# Side-chain swaps in a nanobody against a schistosome SCP domain-containing protein

The target, an SCP domain-containing protein from Schistosomatidae: MHKVIFTSCLILQLVVLHGNAQETEETKTILEFHNTVRKAALAGKIPNQPKAKVMPPLTWNEKLAEIAQKHVDKCVLESGKMEDLYVKRYESVGQGVAEHISIQKLLETWYEEHKDYKFDTNECPKECGNYKQMVWATTKEIGCGTKLCGEKQMVVCNYGPGADDGKPYEKAGDSGEAGEE

The starting nanobody: EVQLLESGGGEVQPGGSLRLSCAASGFTVGDNDMSWYRQAPGKQREWVSTIFSDGTTDYAESVKGRFTISRDNAKNTLYLQMSSLRAEDTAVYYCAKWGPFYSSPSMFILKAAYWGQGTLVTVKP

Backbone model:
């Protein structure tokens, strides 16, 4: 009993000691997973997907996370509204909403959409929106919320700028090199 | 069918004022969230201000206290009243209508989906 209480307090203090009470081990896992996938895209290591020319890492945004947490706290699998998703600095915001037995499995499910995505034609026979958002090169920031909703972990992630209808990134070698003269 | 037409741009001296207008058709301005953006030469477009359908407003830090967003629902027109203008306010100003943009069943996108052609504001150095 006493040791369990001490451990719980220590975890809370470690979160506070990072200077940002909104960051948790779960949010670090989500951010690191995204950036691992984006690094893989840049290195040409995503199976059946082309190497990305440019793929900057995402950074955490507290406002996106706050909005995501408010949404996930409802424990419903539905999209937010304008007043729930608005982030003024971006011309678009993407929102992924999902649930799974664990956050890791949820993130893997989003990543595994790459298996269905046909980059050259921008076609997907099933669902590829979360994978495309994960590797959307012009997206700069991410903020997520998590909650245990019954037996499942629910995750809401907001992205700024959000993805669009096109392809998620420019292929390495597709730069359309200007002639040297 | 949604159309946005900005007007009211021009040249002003530092410290001057201008009022921009955005005439809207195909939707009701008062029922929608509307924004002003601006783009200086060689720079990325940046957010300036938003008026929500409920009438609340928000502003970029760089323009707070100097710019006022408003609307006239009878004229279906969005406004940006600019005062205390500075050289760094020189840009093409755009109005935009927000609306949901759905990129796939698994990912919801909220986007400033409709834009005007812009109106140029030049503040002399």
């Amino acid at each position: 009993m006493h040791k369990v209480i001490f451990t719980s307090c220590l975890i809370l203090q470690l979160v506070v000691l990072h200077g940002n009470a909104q960051e948790t081990e779960e949010t670090k896992t989500i951010l690191e997973f995204h950036n691992t996938v984006r690094k893989a895209a840049l290195a040409g290591k995503i199976p059946n997907q082309p190497k990305a020319k440019v793929m900057p890492p995402l950074t955490w945004n507290e406002k996106l996370a706050e909005i995501a947490q408010k949404h996930v706290d409802k424990c419903v699998l539905e999209s937010g509204k304008m007043e729930d998703l608005y982030v003024k600095r971006y011309e678009s915001v993407g929102q992924g909403v999902a649930e799974h037995i664990s956050i890791q499995k949820l993130l893997e499910t989003w990543y595994e959409e790459h298996k269905d995505y046909k980059f050259d034609t921008n076609e997907c026979p099933k669902e590829c929106g979360n994978y495309k958002q994960m590797v959307w090169a012009t997206t700069k920031e991410i903020g997520c919320g998590t909650k245990l909703c019954g037996e499942k972990q629910m995750v809401v992630c907001n992205y700024g700028p959000g993805a669009d209808d096109g392809k998620p990134y420019e292929k390495a070698g597709d730069s359309g090199e200007a002639g040297e003269e | 069918e949604v159309q946005l037409l900005e007007s009211g741009g021009g040249e002003v001296q530092p410290g001057g004022s201008l009022r921009l207008s955005c005439a809207a058709s195909g939707f009701t301005v008062g029922d929608n969230d509307m924004s002003w953006y601006r783009q200086a030469p060689g720079k990325q477009r940046e957010w300036v201000s938003t008026i929500f359908s409920d009438g609340t407003t928000d502003y970029a830090e760089s323009v707070k206290g100097r710019f006022t967003i408003s609307r006239d629902n009878a004229k279906n027109t969005l406004y940006l009243q600019m005062s205390s203008l500075r050289a760094e306010d020189t840009a093409v100003y755009y109005c935009a209508k927000w609306g949901p943009f759905y990129s796939s069943p698994s990912m919801f996108i909220l986007k400033a989906a409709y834009w005007g052609q812009g109106t140029l504001v030049t503040v002399k150095p």

All structures and binding effects described here were computed, not measured. Numbering runs sequentially along each chain rather than following an antibody scheme.

The site centred on a target strand, S92 to V97, whose backbone hydrogen-bonded to that of the nanobody's third binding loop, CDR3. Nearby, the target offered a hydrophobic patch (M82, L85, Y86), charged residues (K88, E91, D164) and a helix containing G129. The starting nanobody was the first running best.

## Trial 1: D58Y and A112S

Binder D58, in CDR2, formed a salt bridge with target K88, while A112, in CDR3, shared a backbone hydrogen bond with target E91. The variant was predicted to bind far worse and was dropped. It could not be placed reliably on the target, so losing the salt bridge is only a possible cause.

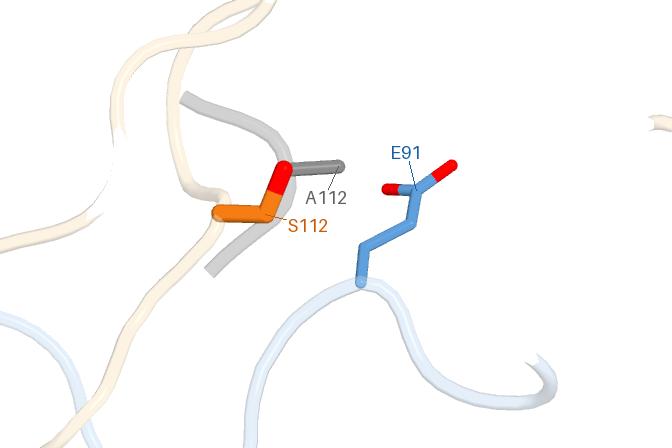
A112S beside target E91, with the old side chain gray, the new one orange and the target blue. Dashes in these pictures mark polar contacts in a single prediction; a bond that most other predictions lack is treated as absent in the text.

## Trial 2: I109M

In CDR3, I109 rested against target A163. The variant was predicted to be neither stronger nor weaker, and I109 stayed. Methionine also reached target G129, but gains and losses across the interface may have cancelled out.

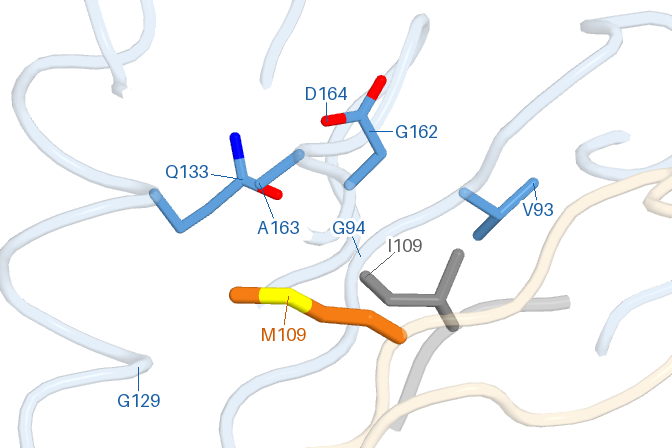
I109M near target G129 and A163.

## Trial 3: W98N, K111D and A112N

In CDR3, W98 touched target M82, Y86 and E91, K111 paired with target D164, and A112 bonded to target E91. With these swaps, predicted binding was far weaker, and none was kept. No dependable structure emerged, though lost aromatic contact and repulsion from D164 are plausible causes.

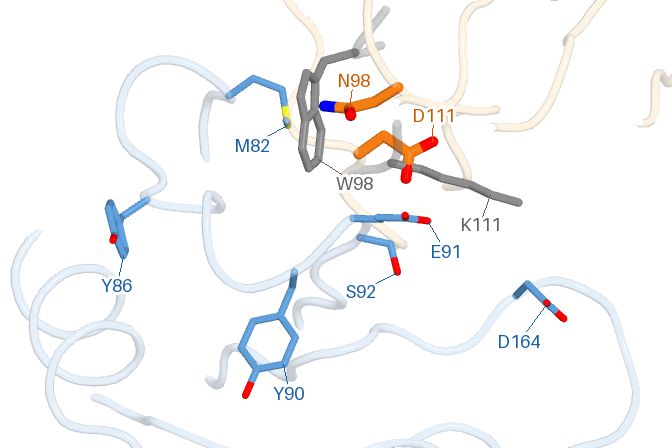
W98N and K111D with target M82, Y86, E91 and D164.

## Trial 4: L110I

CDR3 residue L110 lay against target M82 and L85, its backbone bonded to target V93. Predicted binding improved, making this variant the running best. Isoleucine kept those contacts and added side-chain contact with target Y86 and V93, while binder Y102 gained a hydrogen bond to target E127. Branching nearer the backbone apparently suited the hydrophobic patch.

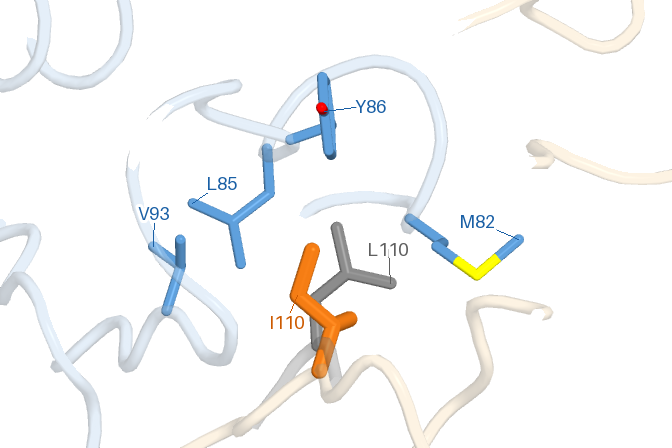
L110I among target M82, L85, Y86 and V93.

## Trial 5: W98Y and Y102R

In CDR3, W98 now touched target Y86 and Y90 through S92, and Y102 bonded to target E127. The swaps hurt predicted binding badly and were discarded. Y98 leaned on target M82 instead, and R102 found no lasting partner. The smaller ring may have covered the site poorly, although neither swap was tested alone.

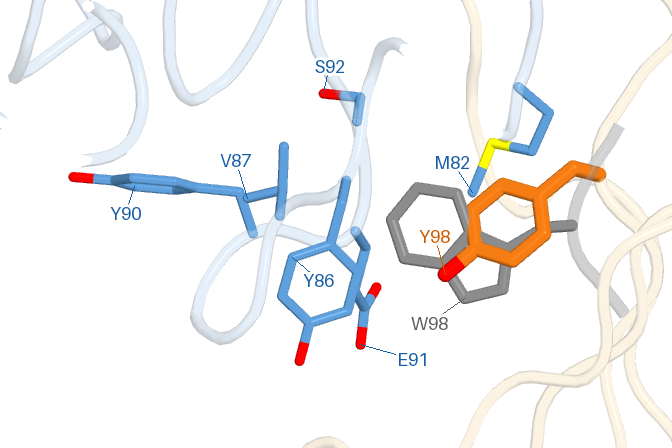
W98Y with target M82, Y86, Y90 and E91.

## Trial 6: P100G and S103L

In CDR3, P100 only grazed target M82, and S103 had no consistent contact. The variant was predicted to bind better and became the running best. L103 settled against target G129, and binder S104 and P105 met target E127. Leucine may have supplied useful nonpolar surface, or glycine may have let the loop adjust.

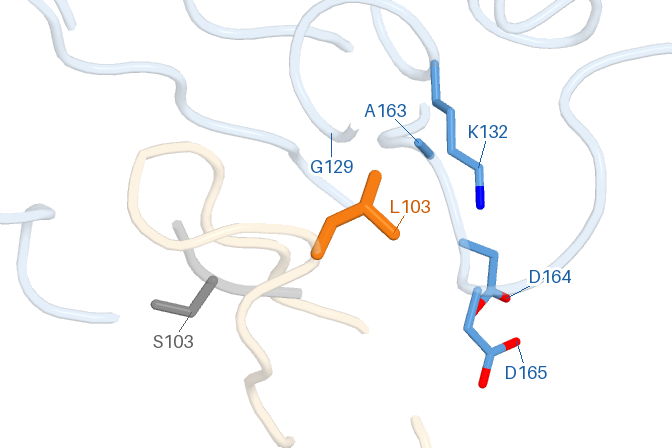
S103L near target G129 and K132, with the old binder overlaid on the new pose.

## Trial 7: L103N, F108H and I109V

These CDR3 residues touched target G129 (L103), S79 and L85 (F108), and A163 (I109). The variant was modelled as much the weaker binder and was set aside. N103 bonded to the backbone of target D164, but H108 lost L85 and V109 only brushed its neighbours. Reduced hydrophobic contact was the likely cost.

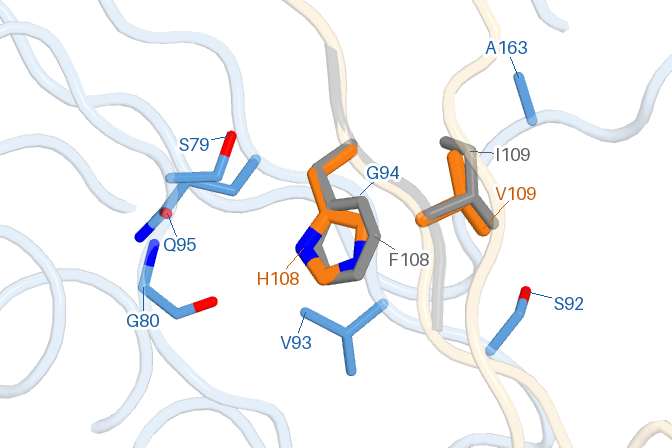
F108H and I109V with target S79, Q95 and A163.

## Trial 8: A112N

CDR3 residue A112 held target E91 backbone to backbone. With asparagine in place, computed binding was weaker than for the running best, so alanine stayed. N112 kept that bond and added another to the E91 backbone, leaving the decline unexplained by the contacts.

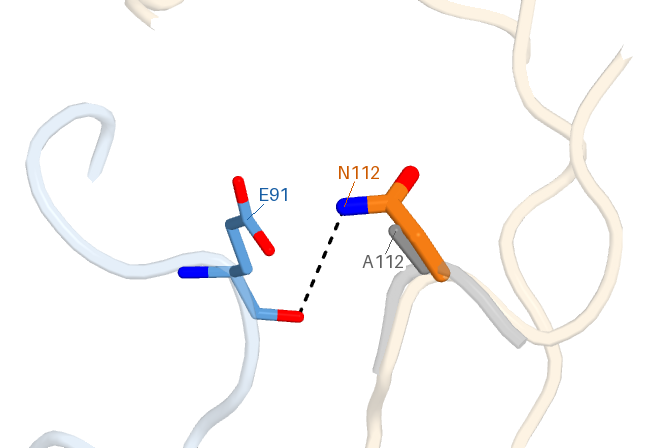
A112N beside target E91.

## Trial 9: L103W

L103, in CDR3, sat against target G129. For this variant, modelled binding deteriorated, and leucine was retained. Tryptophan additionally reached target K132, Q133, W136, A163 and D164, while binder F101 lost D164. The bulky ring may have displaced a useful neighbour, so wider contact was no guarantee of a better fit.

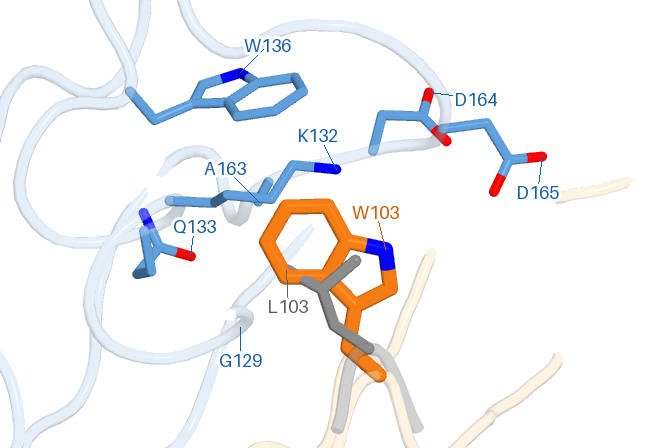
L103W among target G129, K132, W136 and D164.

## Trial 10: G99I, Y102L and S106R

In CDR3, G99 skimmed target M82, Y102 hydrogen-bonded to target S79, and S106 bonded to target V97, E127 and N130. Together the swaps helped predicted binding, giving a new running best. R106 kept the backbone bond to V97 and lay along target L77 and V97, while I99 and L102 made only glancing contact. Binder S104 gained a bond to the backbone of target G129. Arginine's long hydrocarbon stem may have contributed, but its effect was not isolated.

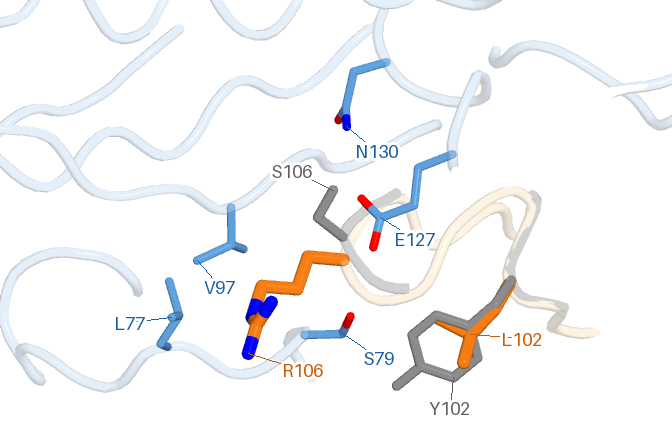
S106R and Y102L with target L77, S79, V97 and E127.

## Trial 11: D33W, R106T and K111R

D33, in CDR1, hydrogen-bonded to target Y86. In CDR3, R106 covered target L77 and V97, and K111 paired with target D164. The variant was expected to bind worse and was dropped. W33 touched target M82, E83 and Y86 without the hydrogen bond, T106 traded L77 for a bond to target N130, and R111 kept the salt bridge. Either loss could have mattered.

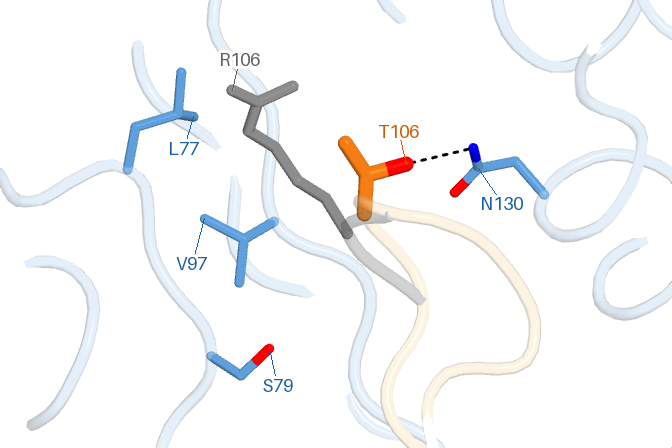
R106T near target L77, V97 and N130.

## Trial 12: S104L, R106Y and I110W

In CDR3, S104 bonded to target G129, R106 lay along target L77 and V97, and I110 filled the hydrophobic patch. Built from the running best, this variant was predicted to be by far the weaker binder and was not kept. L104 lost the hydrogen bond, Y106 added target E78, and W110 lost target Y86 and V93. Tryptophan possibly fitted the patch poorly.

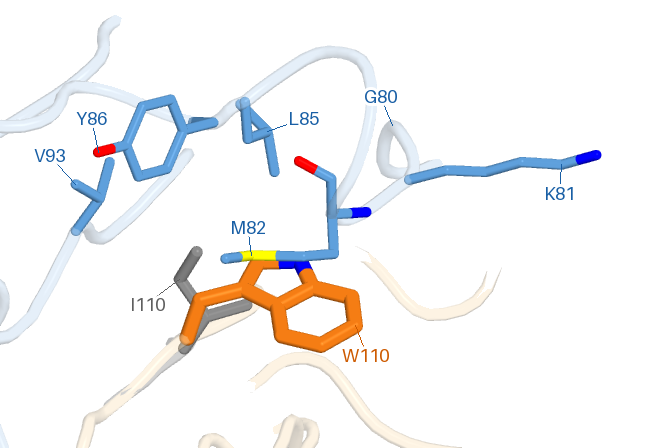
I110W among target M82, L85, Y86 and V93.

## Trial 13: R106K, F108Y and I110L

In CDR3, R106 contacted target L77 and V97, while F108 and I110 shared target M82 and L85. With these swaps, expected binding was weaker than for the running best, which stood. The backbone bonds survived, but K106, Y108 and L110 rested only against target L77, S79 and M82, respectively. Even conservative swaps seemed to loosen the fit.

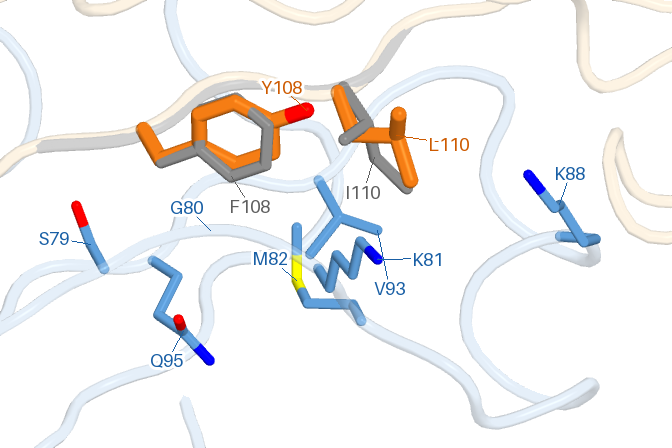
F108Y and I110L with target S79, M82, V93 and Q95.

## Trial 14: I99Q and I110W

In CDR3, I99 grazed target M82, and I110 touched target M82, L85, Y86 and V93. Computed binding deteriorated, so both isoleucines stayed. Q99 had no stable partner, the W110 ring shifted to target K81 and M82, and binder F108 lost M82 and L85. This again suggested that tryptophan was too large here.

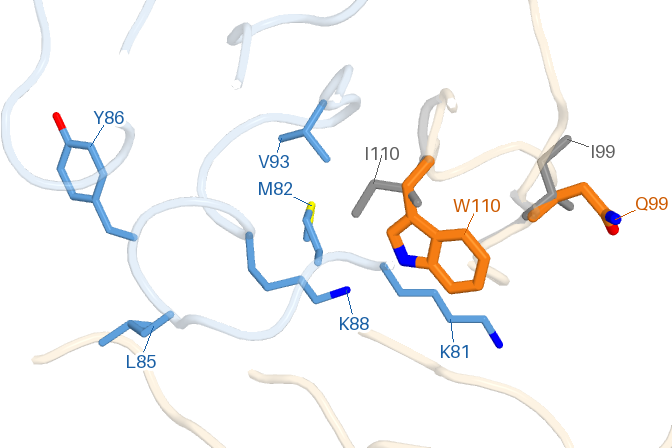
I110W and I99Q near target K81, M82 and L85.

## Trial 15: W98K and K111R

In CDR3, W98 lay against target Y86 and E91, and K111 paired with target D164. The swaps hurt modelled binding severely and were discarded. R111 preserved lysine's contacts, whereas K98 scarcely reached the target, and binder F108 and I110 each lost some contact. Removing tryptophan seemed the likelier cause, though the pairing left this unproven.

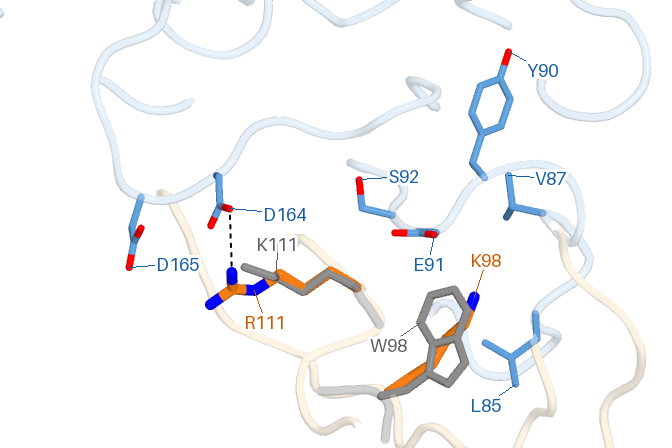
K111R and W98K with target Y90, E91, S92 and D164.

## Trial 16: D33R, D58G and L103G

D33 (CDR1) bonded to target Y86, D58 (CDR2) now only brushed target K88, and L103 (CDR3) touched target G129. The variant was predicted to bind far worse and was dropped. R33 bonded to the target backbone at M82 and L85, but the glycines made little or no contact, and binder W98 and F101 lost target Y86 and D164, respectively. Looser loops may have outweighed the new bonds.

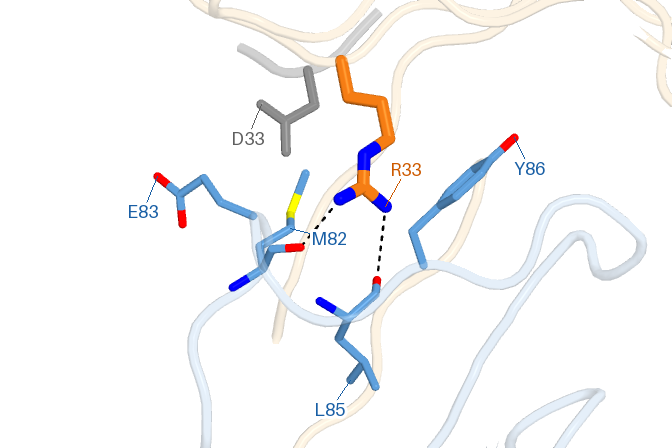
D33R near target M82, E83, L85 and Y86.

## The final design

The overall best came from trial 10 and carried G99I, P100G, Y102L, S103L, S106R and L110I. It was predicted to bind far better than the start, with a confidently modelled interface.

Its sequence: EVQLLESGGGEVQPGGSLRLSCAASGFTVGDNDMSWYRQAPGKQREWVSTIFSDGTTDYAESVKGRFTISRDNAKNTLYLQMSSLRAEDTAVYYCAKWIGFLLSPRMFIIKAAYWGQGTLVTVKP

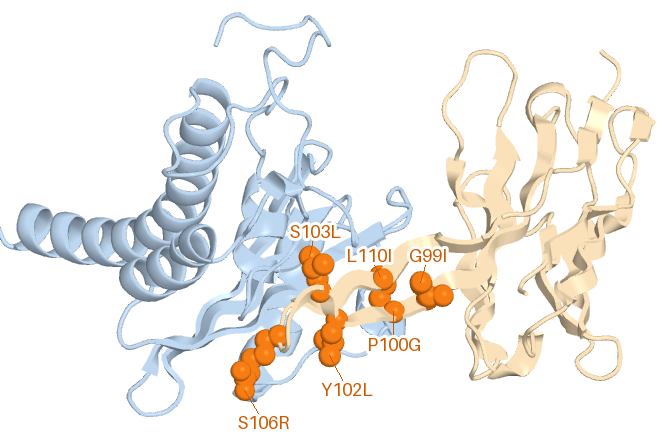
The final complex, with the target pale blue, the binder pale orange and side chains that differ from the start as orange spheres.

## What this target wants

The predictions favor a CDR3 whose backbone at 106, 108, 110 and 112 pairs with target V97, Q95, V93 and E91, with snug side chains over the hydrophobic patch. Isoleucine at binder position 110 has the clearest support. Single swaps also favor leucine over tryptophan at 103 and alanine over asparagine at 112, while 109 accepts isoleucine or methionine.

Combined swaps suggest, less firmly, tryptophan at 98, phenylalanine at 108 and arginine at 106. Binder M107 against the G129 helix, and salt bridges from binder R45 and K111 to target E91 and D164, featured in both the starting and final interfaces, but were never tested separately.

The predictions discourage oversized rings at 103 and 110, smaller or more polar replacements at 98 and 108, and judging a swap by its added contacts without checking what its neighbours lose.